# Recognition of Sm protein F by a minibinder

The target is Sm protein F from Vairimorpha.

Target sequence: MNTVQTENPKQFLNRLINKKIRIFLKWGQYYEGVLIEFDKYFNFVLSECKEYDNEFINEMGSIFIRCNNVKTVQEILDL

Starting binder sequence: SNMSKISKLLEEGYKLMQSLVKKSDDPEEVKRKFFDAFMAKIAEVGKSSPKLAITGELMLSLWLWLIDKYAAAKAQ

Predicted starting complex, target first:
Amino acid sequence: MNTVQTENPKQFLNRLINKKIRIFLKWGQYYEGVLIEFDKYFNFVLSECKEYDNEFINEMGSIFIRCNNVKTVQEILDL
Amino acid sequence: SNMSKISKLLEEGYKLMQSLVKKSDDPEEVKRKFFDAFMAKIAEVGKSSPKLAITGELMLSLWLWLIDKYAAAKAQ
Repeated sequence: MNTVQTENPKQFLNRLINKKIRIFLKWGQYYEGVLIEFDKYFNFVLSECKEYDNEFINEMGSIFIRCNNVKTVQEILDL
Repeated sequence: SNMSKISKLLEEGYKLMQSLVKKSDDPEEVKRKFFDAFMAKIAEVGKSSPKLAITGELMLSLWLWLIDKYAAAKAQ
């Protein structure tokens, strides 16, 4: 039985619009915030952002994150 | 245009993934082979469009994360 994954990165990001996500930066810090939009180059706009470097650092409000700084994006699953 | 190149890169990645998962049920083997093949596509695009190569690398990172996520869900 195949373990086929059919979701591509664009489909992944589209279904996360208006949901809380985590964006990891290339240097190890990450933001958690609500994904407002992304563009064709995978630049992001988040709102209600919190900044972390292993521990909480700061509240950032709405931020624009350039794709060149992004290592990866993960969804935050509610339990 | 850059829009067309991004859409083509996404489609090539999707087709590559479909091919690899038909040949293997081992997520680590699929990740390694996908990484090697898709990095080659990124490098080619990067020769003429460094910004598209940056986006391609993020696509790669997300695809590898999605493979791990799916594998973990199936193991449960």

Every structure and binding outcome described here is a computational prediction, and none comes from an assay.

## The target's strand edge and Lys40 loop

Consider S61A, in the binder's third helix. Relative to the starting design, predicted affinity is essentially unchanged, and the start remains the current lead. Ser61 only grazes the target's Lys71 and Thr72, and alanine grazes Lys71 alone, so the hydroxyl appears to contribute little in this setting.

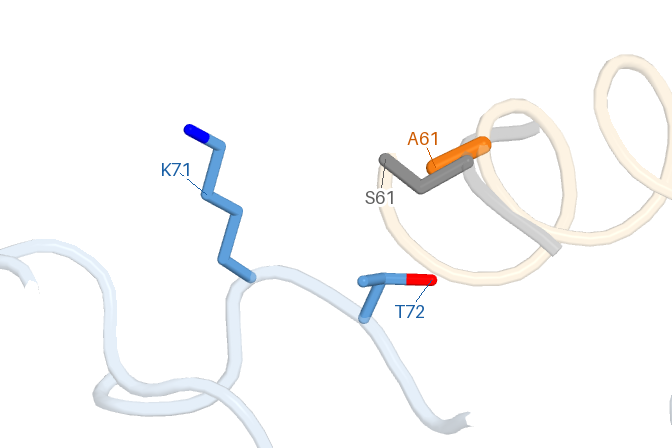
S61A beside the target's Lys71 and Thr72, with the old side chain in gray, the new one in orange and target residues in blue. Only one of the repeated predictions is pictured each time, with dashes for its possible hydrogen bonds; a bond that most other predictions lack is treated as absent in the text.

All told, the I6W variant, altered in the first helix, is predicted to bind more weakly and is set aside. Ile6 rests against the target's Lys40 and Tyr41. Tryptophan keeps Lys40, hydrogen-bonds to its backbone and reaches the target's Lys10 and Phe42, but leaves Tyr41. A compact fit against this loop may matter more than a wider reach.

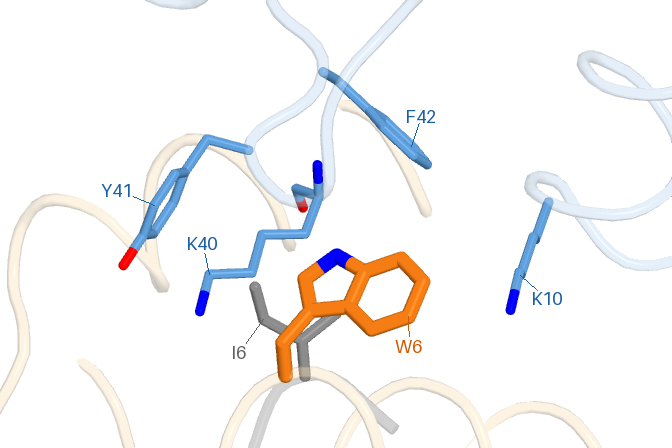
I6W among the target's Lys10, Lys40, Tyr41 and Phe42.

Swapped into the third helix of the current lead, W65Q boosts predicted binding and is carried forward. Trp65 lies against the target's Phe12 and Gln74, whereas glutamine hydrogen-bonds to the target's Thr72 and the backbone of Val73. A strand edge offers unpaired polar groups, which an amide, being both donor and acceptor, probably satisfies better than an indole.

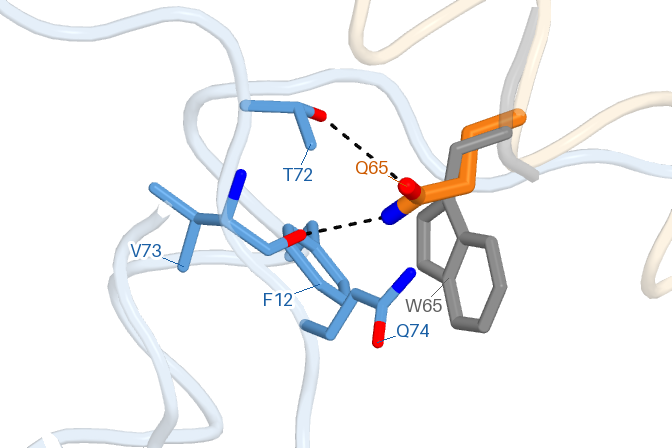
W65Q with the target's Phe12, Thr72, Val73 and Gln74.

## The third helix and the target's N-terminal region

Consider K69D with Y70L. Computed affinity is neither clearly raised nor lowered, and neither substitution is kept. The binder's Lys69 forms a salt bridge with the target's Glu75 but also sits near its positively charged Arg15. Aspartate holds no lasting contact, so an attraction and a repulsion vanish together and may cancel. The binder's Tyr70 covers the target's Val4, Gln5 and Thr6 and hydrogen-bonds to the Glu7 backbone, while leucine merely brushes Val4 and Thr6. The contacts do not explain why that loss is tolerated.

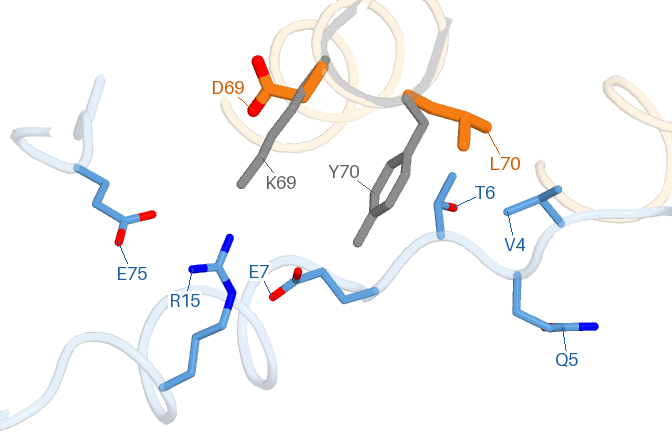
K69D and Y70L with the target's Val4 to Glu7, Arg15 and Glu75.

All told, the W63F variant is expected to bind about as well as the current lead, which stands. Either ring sits against the target's Asn8 and Pro9, suggesting that the smaller aromatic suffices. Elsewhere, the binder's Leu10 reaches the same pair and its Tyr14 hydrogen-bonds to the target's Thr6 backbone, while its Leu62 parts from the target's Phe12.

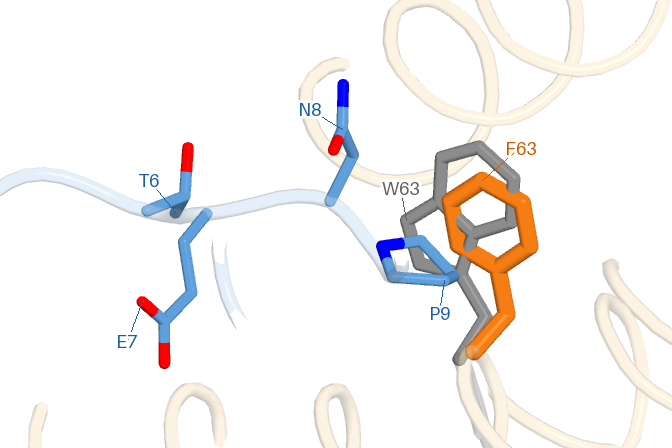
W63F beside the target's Thr6, Glu7, Asn8 and Pro9.

Swapped into the current lead, T55M and L66E severely impair predicted binding and are dropped. The binder's Thr55 hydrogen-bonds to the target's Tyr41 backbone and nestles against Tyr41 and Phe42; its Leu66 meets the target's Glu7 and Phe12. The variant cannot be placed reliably, so its contacts are unknown. Methionine lacks threonine's hydroxyl, and glutamate would bring negative charge toward an acid and a nonpolar ring. Either or both could be responsible.

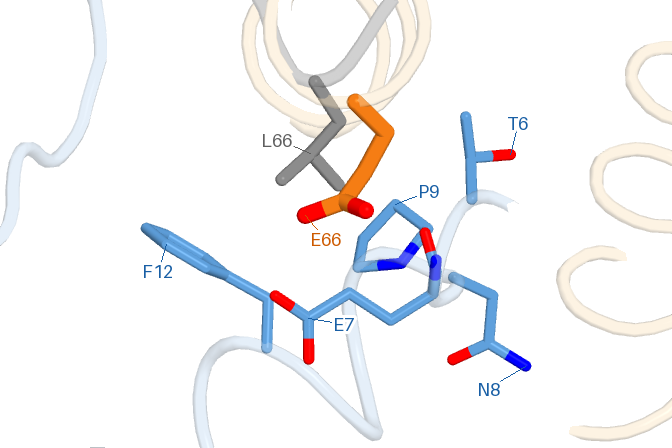
L66E, with the variant laid onto the earlier design's pose, near the target's Thr6 to Pro9 and Phe12.

Consider L10A, in the first helix, with K69M. Predicted affinity is sharply lowered, and the current lead is retained. The binder's Leu10 leans on the target's Lys10, a contact that alanine does not sustain. Met69 gives up the salt bridge and only skims the target's Phe12, Arg15 and Glu75. Because the earlier variant containing K69D tolerates losing that bridge, the missing leucine is the likelier cause, although the pair does not isolate it.

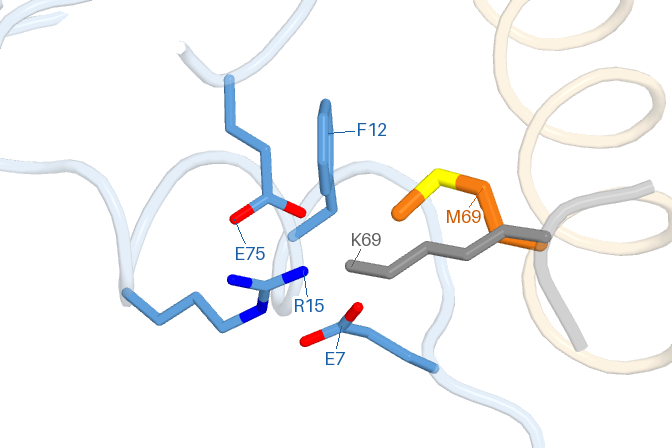
K69M with the target's Glu7, Phe12, Arg15 and Glu75.

## The hydrophobic center and its borders

All told, the L58M variant is predicted to bind far more weakly and is discarded. From the third helix, Leu58 fits against the target's Phe42, Phe44 and Val70. Methionine keeps these partners and adds Cys67, but the binder's Ile54, Ser61 and Leu62 lose their respective interactions with the target's Cys67, Thr72 and Phe12, the serine's being a hydrogen bond. The longer, unbranched chain may disturb how the helix is seated.

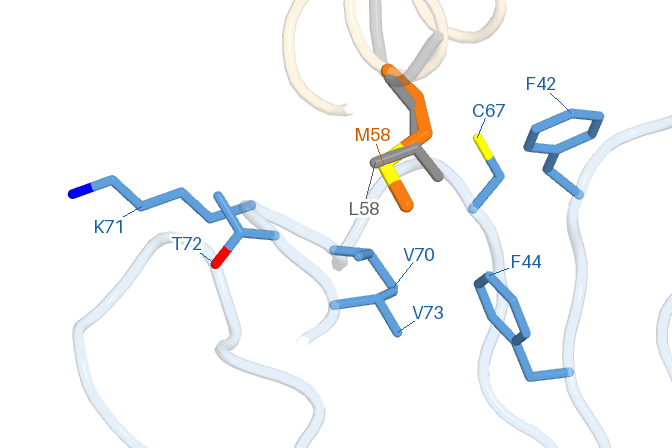
L58M among the target's Phe42, Phe44, Cys67 and Val70 to Val73.

Swapped into the current lead, M17E and Y70F leave modelled binding about the same and are not adopted. In the first helix, Glu17 lies more firmly against the target's Thr6 than methionine does, and the binder's Gln18 gains a hydrogen bond to that threonine. The binder's Phe70 keeps Thr6 but loses tyrosine's other contacts, including the backbone hydrogen bond. Gains and losses along this target loop may balance.

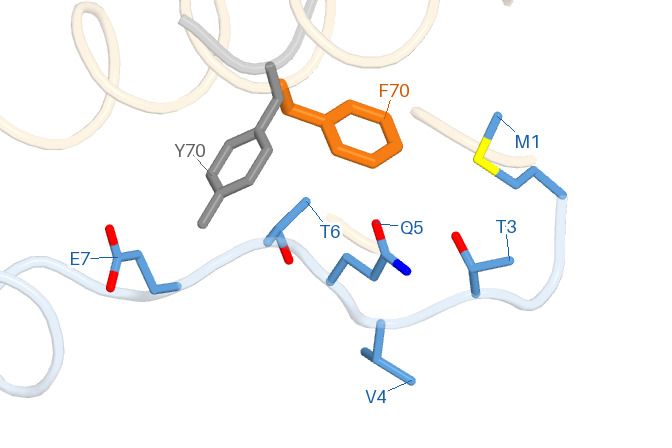
Y70F beside the target's Met1 and Thr3 to Glu7.

Consider K51Q with I54D, early in the third helix. Predicted affinity is raised, and this variant becomes the current lead. Gln51 preserves lysine's contact with the target's Tyr41 while removing a positive charge near the target's Arg66. Asp54 stays against the target's Asn68 but releases Cys67, which the binder's Leu58 now touches. A less positive surface plausibly suits the neighborhood of an arginine, though neither substitution can be credited alone.

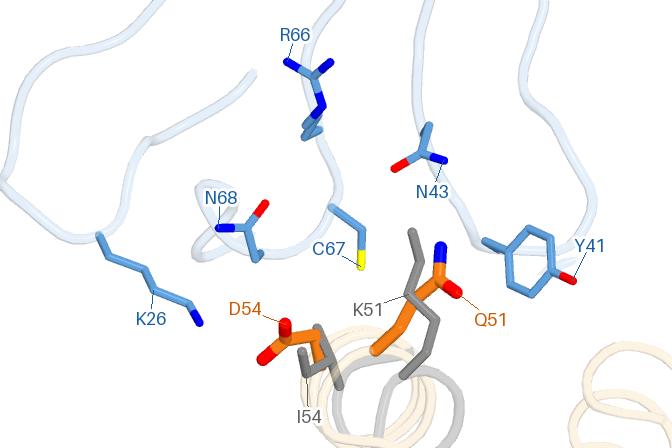
K51Q and I54D with the target's Lys26, Tyr41, Asn43 and Arg66 to Asn68.

## The target's flanking loops

All told, the variant with L66N and Y70M is computed to bind much like the current lead, which is kept. Asn66 trades leucine's packing against the target's Glu7, Asn8 and Phe12 for a hydrogen bond to the Glu7 backbone, which may compensate. Met70 makes only glancing contact with the target's Val4 and Gln5, where tyrosine rests on Val4 and Thr6. Binder position 70 again seems permissive.

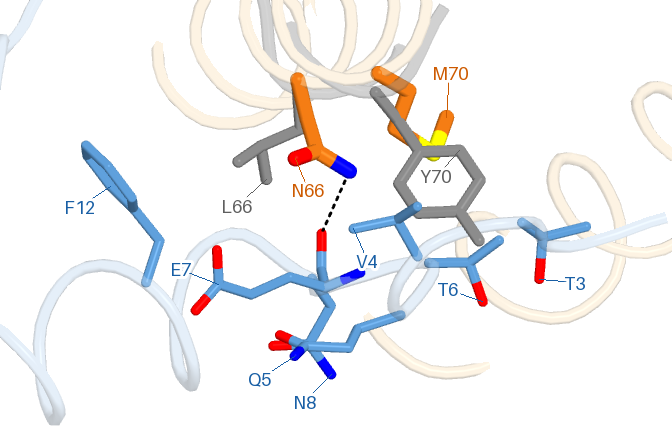
L66N and Y70M along the target's Thr3 to Asn8, with Phe12.

Swapped into the current lead, I6P and W63Y boost predicted binding, and both are carried forward. Pro6 retains the target's Lys40 and Tyr41, and Tyr63 retains its Asn8 and Pro9. The differences lie elsewhere: the binder's Leu10 gains the target's Pro9, its Tyr14 hydrogen-bonds to the side chain and backbone of the target's Thr6, and its Asn2 and Met3 leave the Lys40 loop. Proline often suits the start of a helix and may help position this one. However, similar gains accompany W63F without a predicted benefit, so the contacts do not settle the cause.

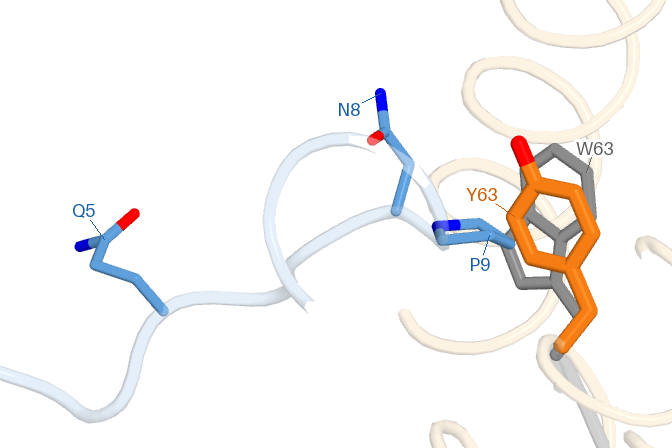
W63Y beside the target's Gln5, Asn8 and Pro9.

Consider Q51W with K74M, at opposite ends of the third helix. Expected affinity is lowered, and the pair is left behind. Trp51 finds no stable partner where glutamine lies against the target's Tyr41, while Met74 firms up lysine's faint contact with the target's Val4. The binder's Asp54 gains a salt bridge to the target's Lys26, but its Thr55 and Leu58 lose the target's Phe42 and Cys67, respectively. Those central losses may outweigh the gains.

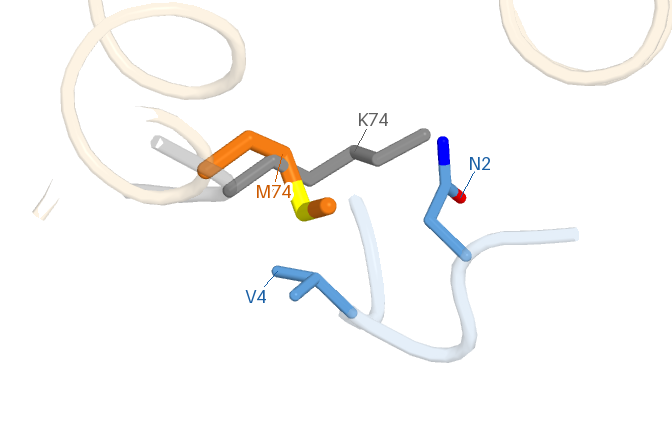
K74M near the target's Asn2 and Val4.

All told, the Y63F variant is predicted to bind with little difference, so tyrosine stays. Both rings cover the target's Asn8 and Pro9. Together with W63F, this suggests that the site accepts several aromatic side chains and has little need of the hydroxyl.

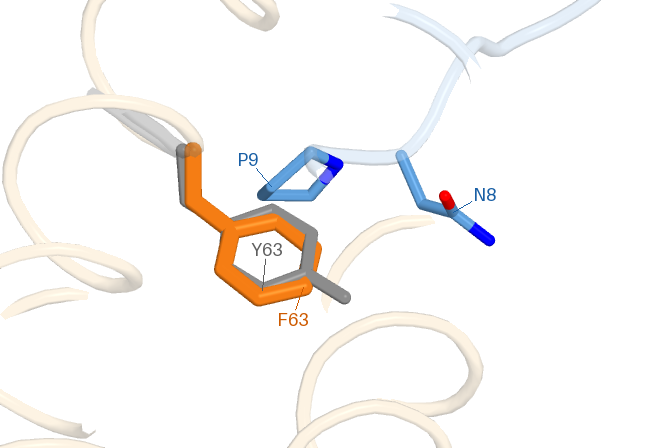
Y63F with the target's Asn8 and Pro9.

Swapped into the current lead, S4W and P6Q greatly impair computed binding and are rejected. Ser4, in the binder's opening loop, lightly touches the target's Lys40, and tryptophan makes no persistent contact. Gln6 hydrogen-bonds to the Lys40 backbone but abandons proline's packing against Lys40 and Tyr41. As with I6W, a backbone bond seems a poor exchange for contact with the target's Tyr41, though Trp4 may share the blame.

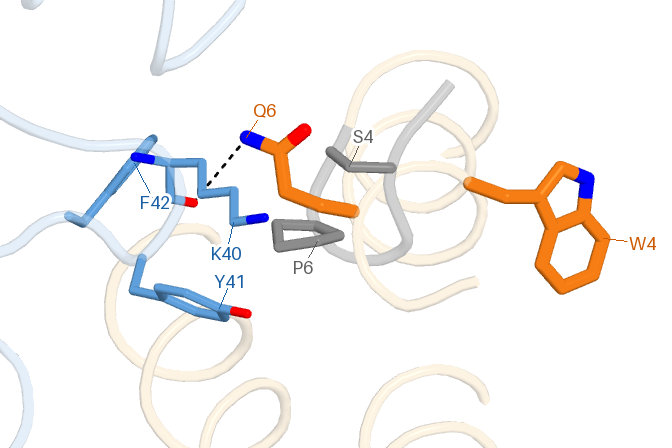
S4W and P6Q beside the target's Lys40, Tyr41 and Phe42.

Consider L10E with Y70N. Predicted affinity falls steeply, and the current lead stands. The binder's Leu10 spans the target's Asn8, Pro9 and Lys10; glutamate loses Asn8 but hydrogen-bonds to the Lys10 backbone. Asn70 keeps only the target's Thr6, and the binder's Tyr14 loses much of its hold on the target's Thr6 and Glu7. Since other replacements at position 70 are tolerated, partly burying a charge at position 10 is the more probable cause, though asparagine is not tested alone.

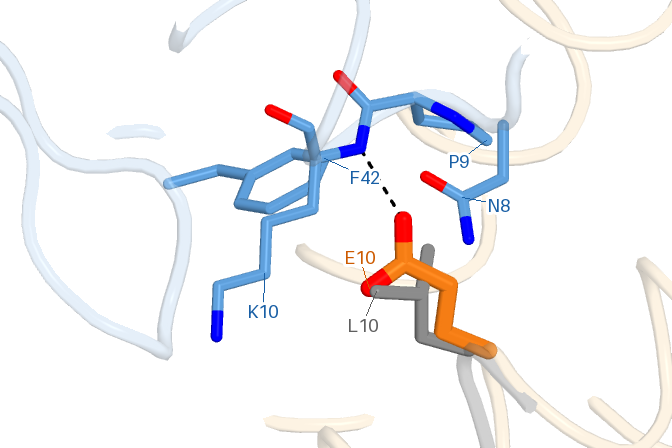
L10E among the target's Asn8, Pro9, Lys10 and Phe42.

## The interface as a whole

The best design carries I6P, K51Q, I54D, W63Y and W65Q, and is predicted to bind far more strongly than the start, in a confidently modelled pose.

Final binder sequence: SNMSKPSKLLEEGYKLMQSLVKKSDDPEEVKRKFFDAFMAKIAEVGKSSPQLADTGELMLSLYLQLIDKYAAAKAQ

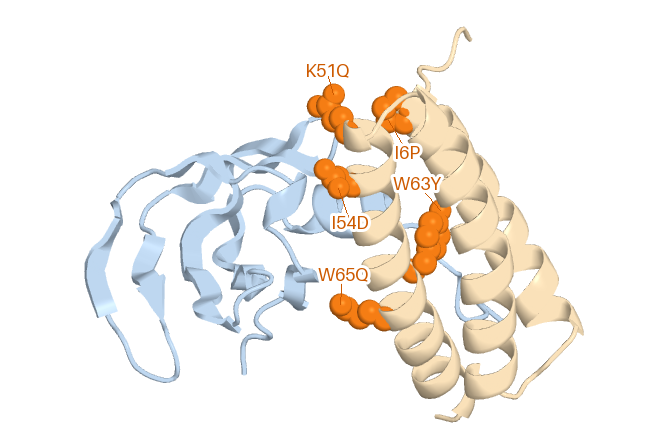
The final complex, with the target in pale blue, the binder in pale orange and side chains that differ from the start as orange spheres.

The predictions favor a third helix anchored by leucine at binder position 58, against the target's Phe42, Phe44 and Val70, and by glutamine at 65, hydrogen-bonded to the target's strand at Thr72 and Val73. At binder position 63, any of the tested aromatics serves against the target's Asn8 and Pro9.

Less certainly, because the evidence comes largely from paired substitutions, they favor a binder with compact, nonpolar proline at 6, leucine at 10, threonine at 55, and glutamine at 51 together with aspartate at 54. Binder positions 69 and 70 appear more forgiving than their contacts suggest.

The predictions disfavor methionine at 58 and tryptophan at 6. The paired variants also caution against shrinking or charging position 10, losing contact with the target's Tyr41 from position 6 or 51, placing positive charge near the target's Arg66, and combining methionine at 55 with an acid at 66.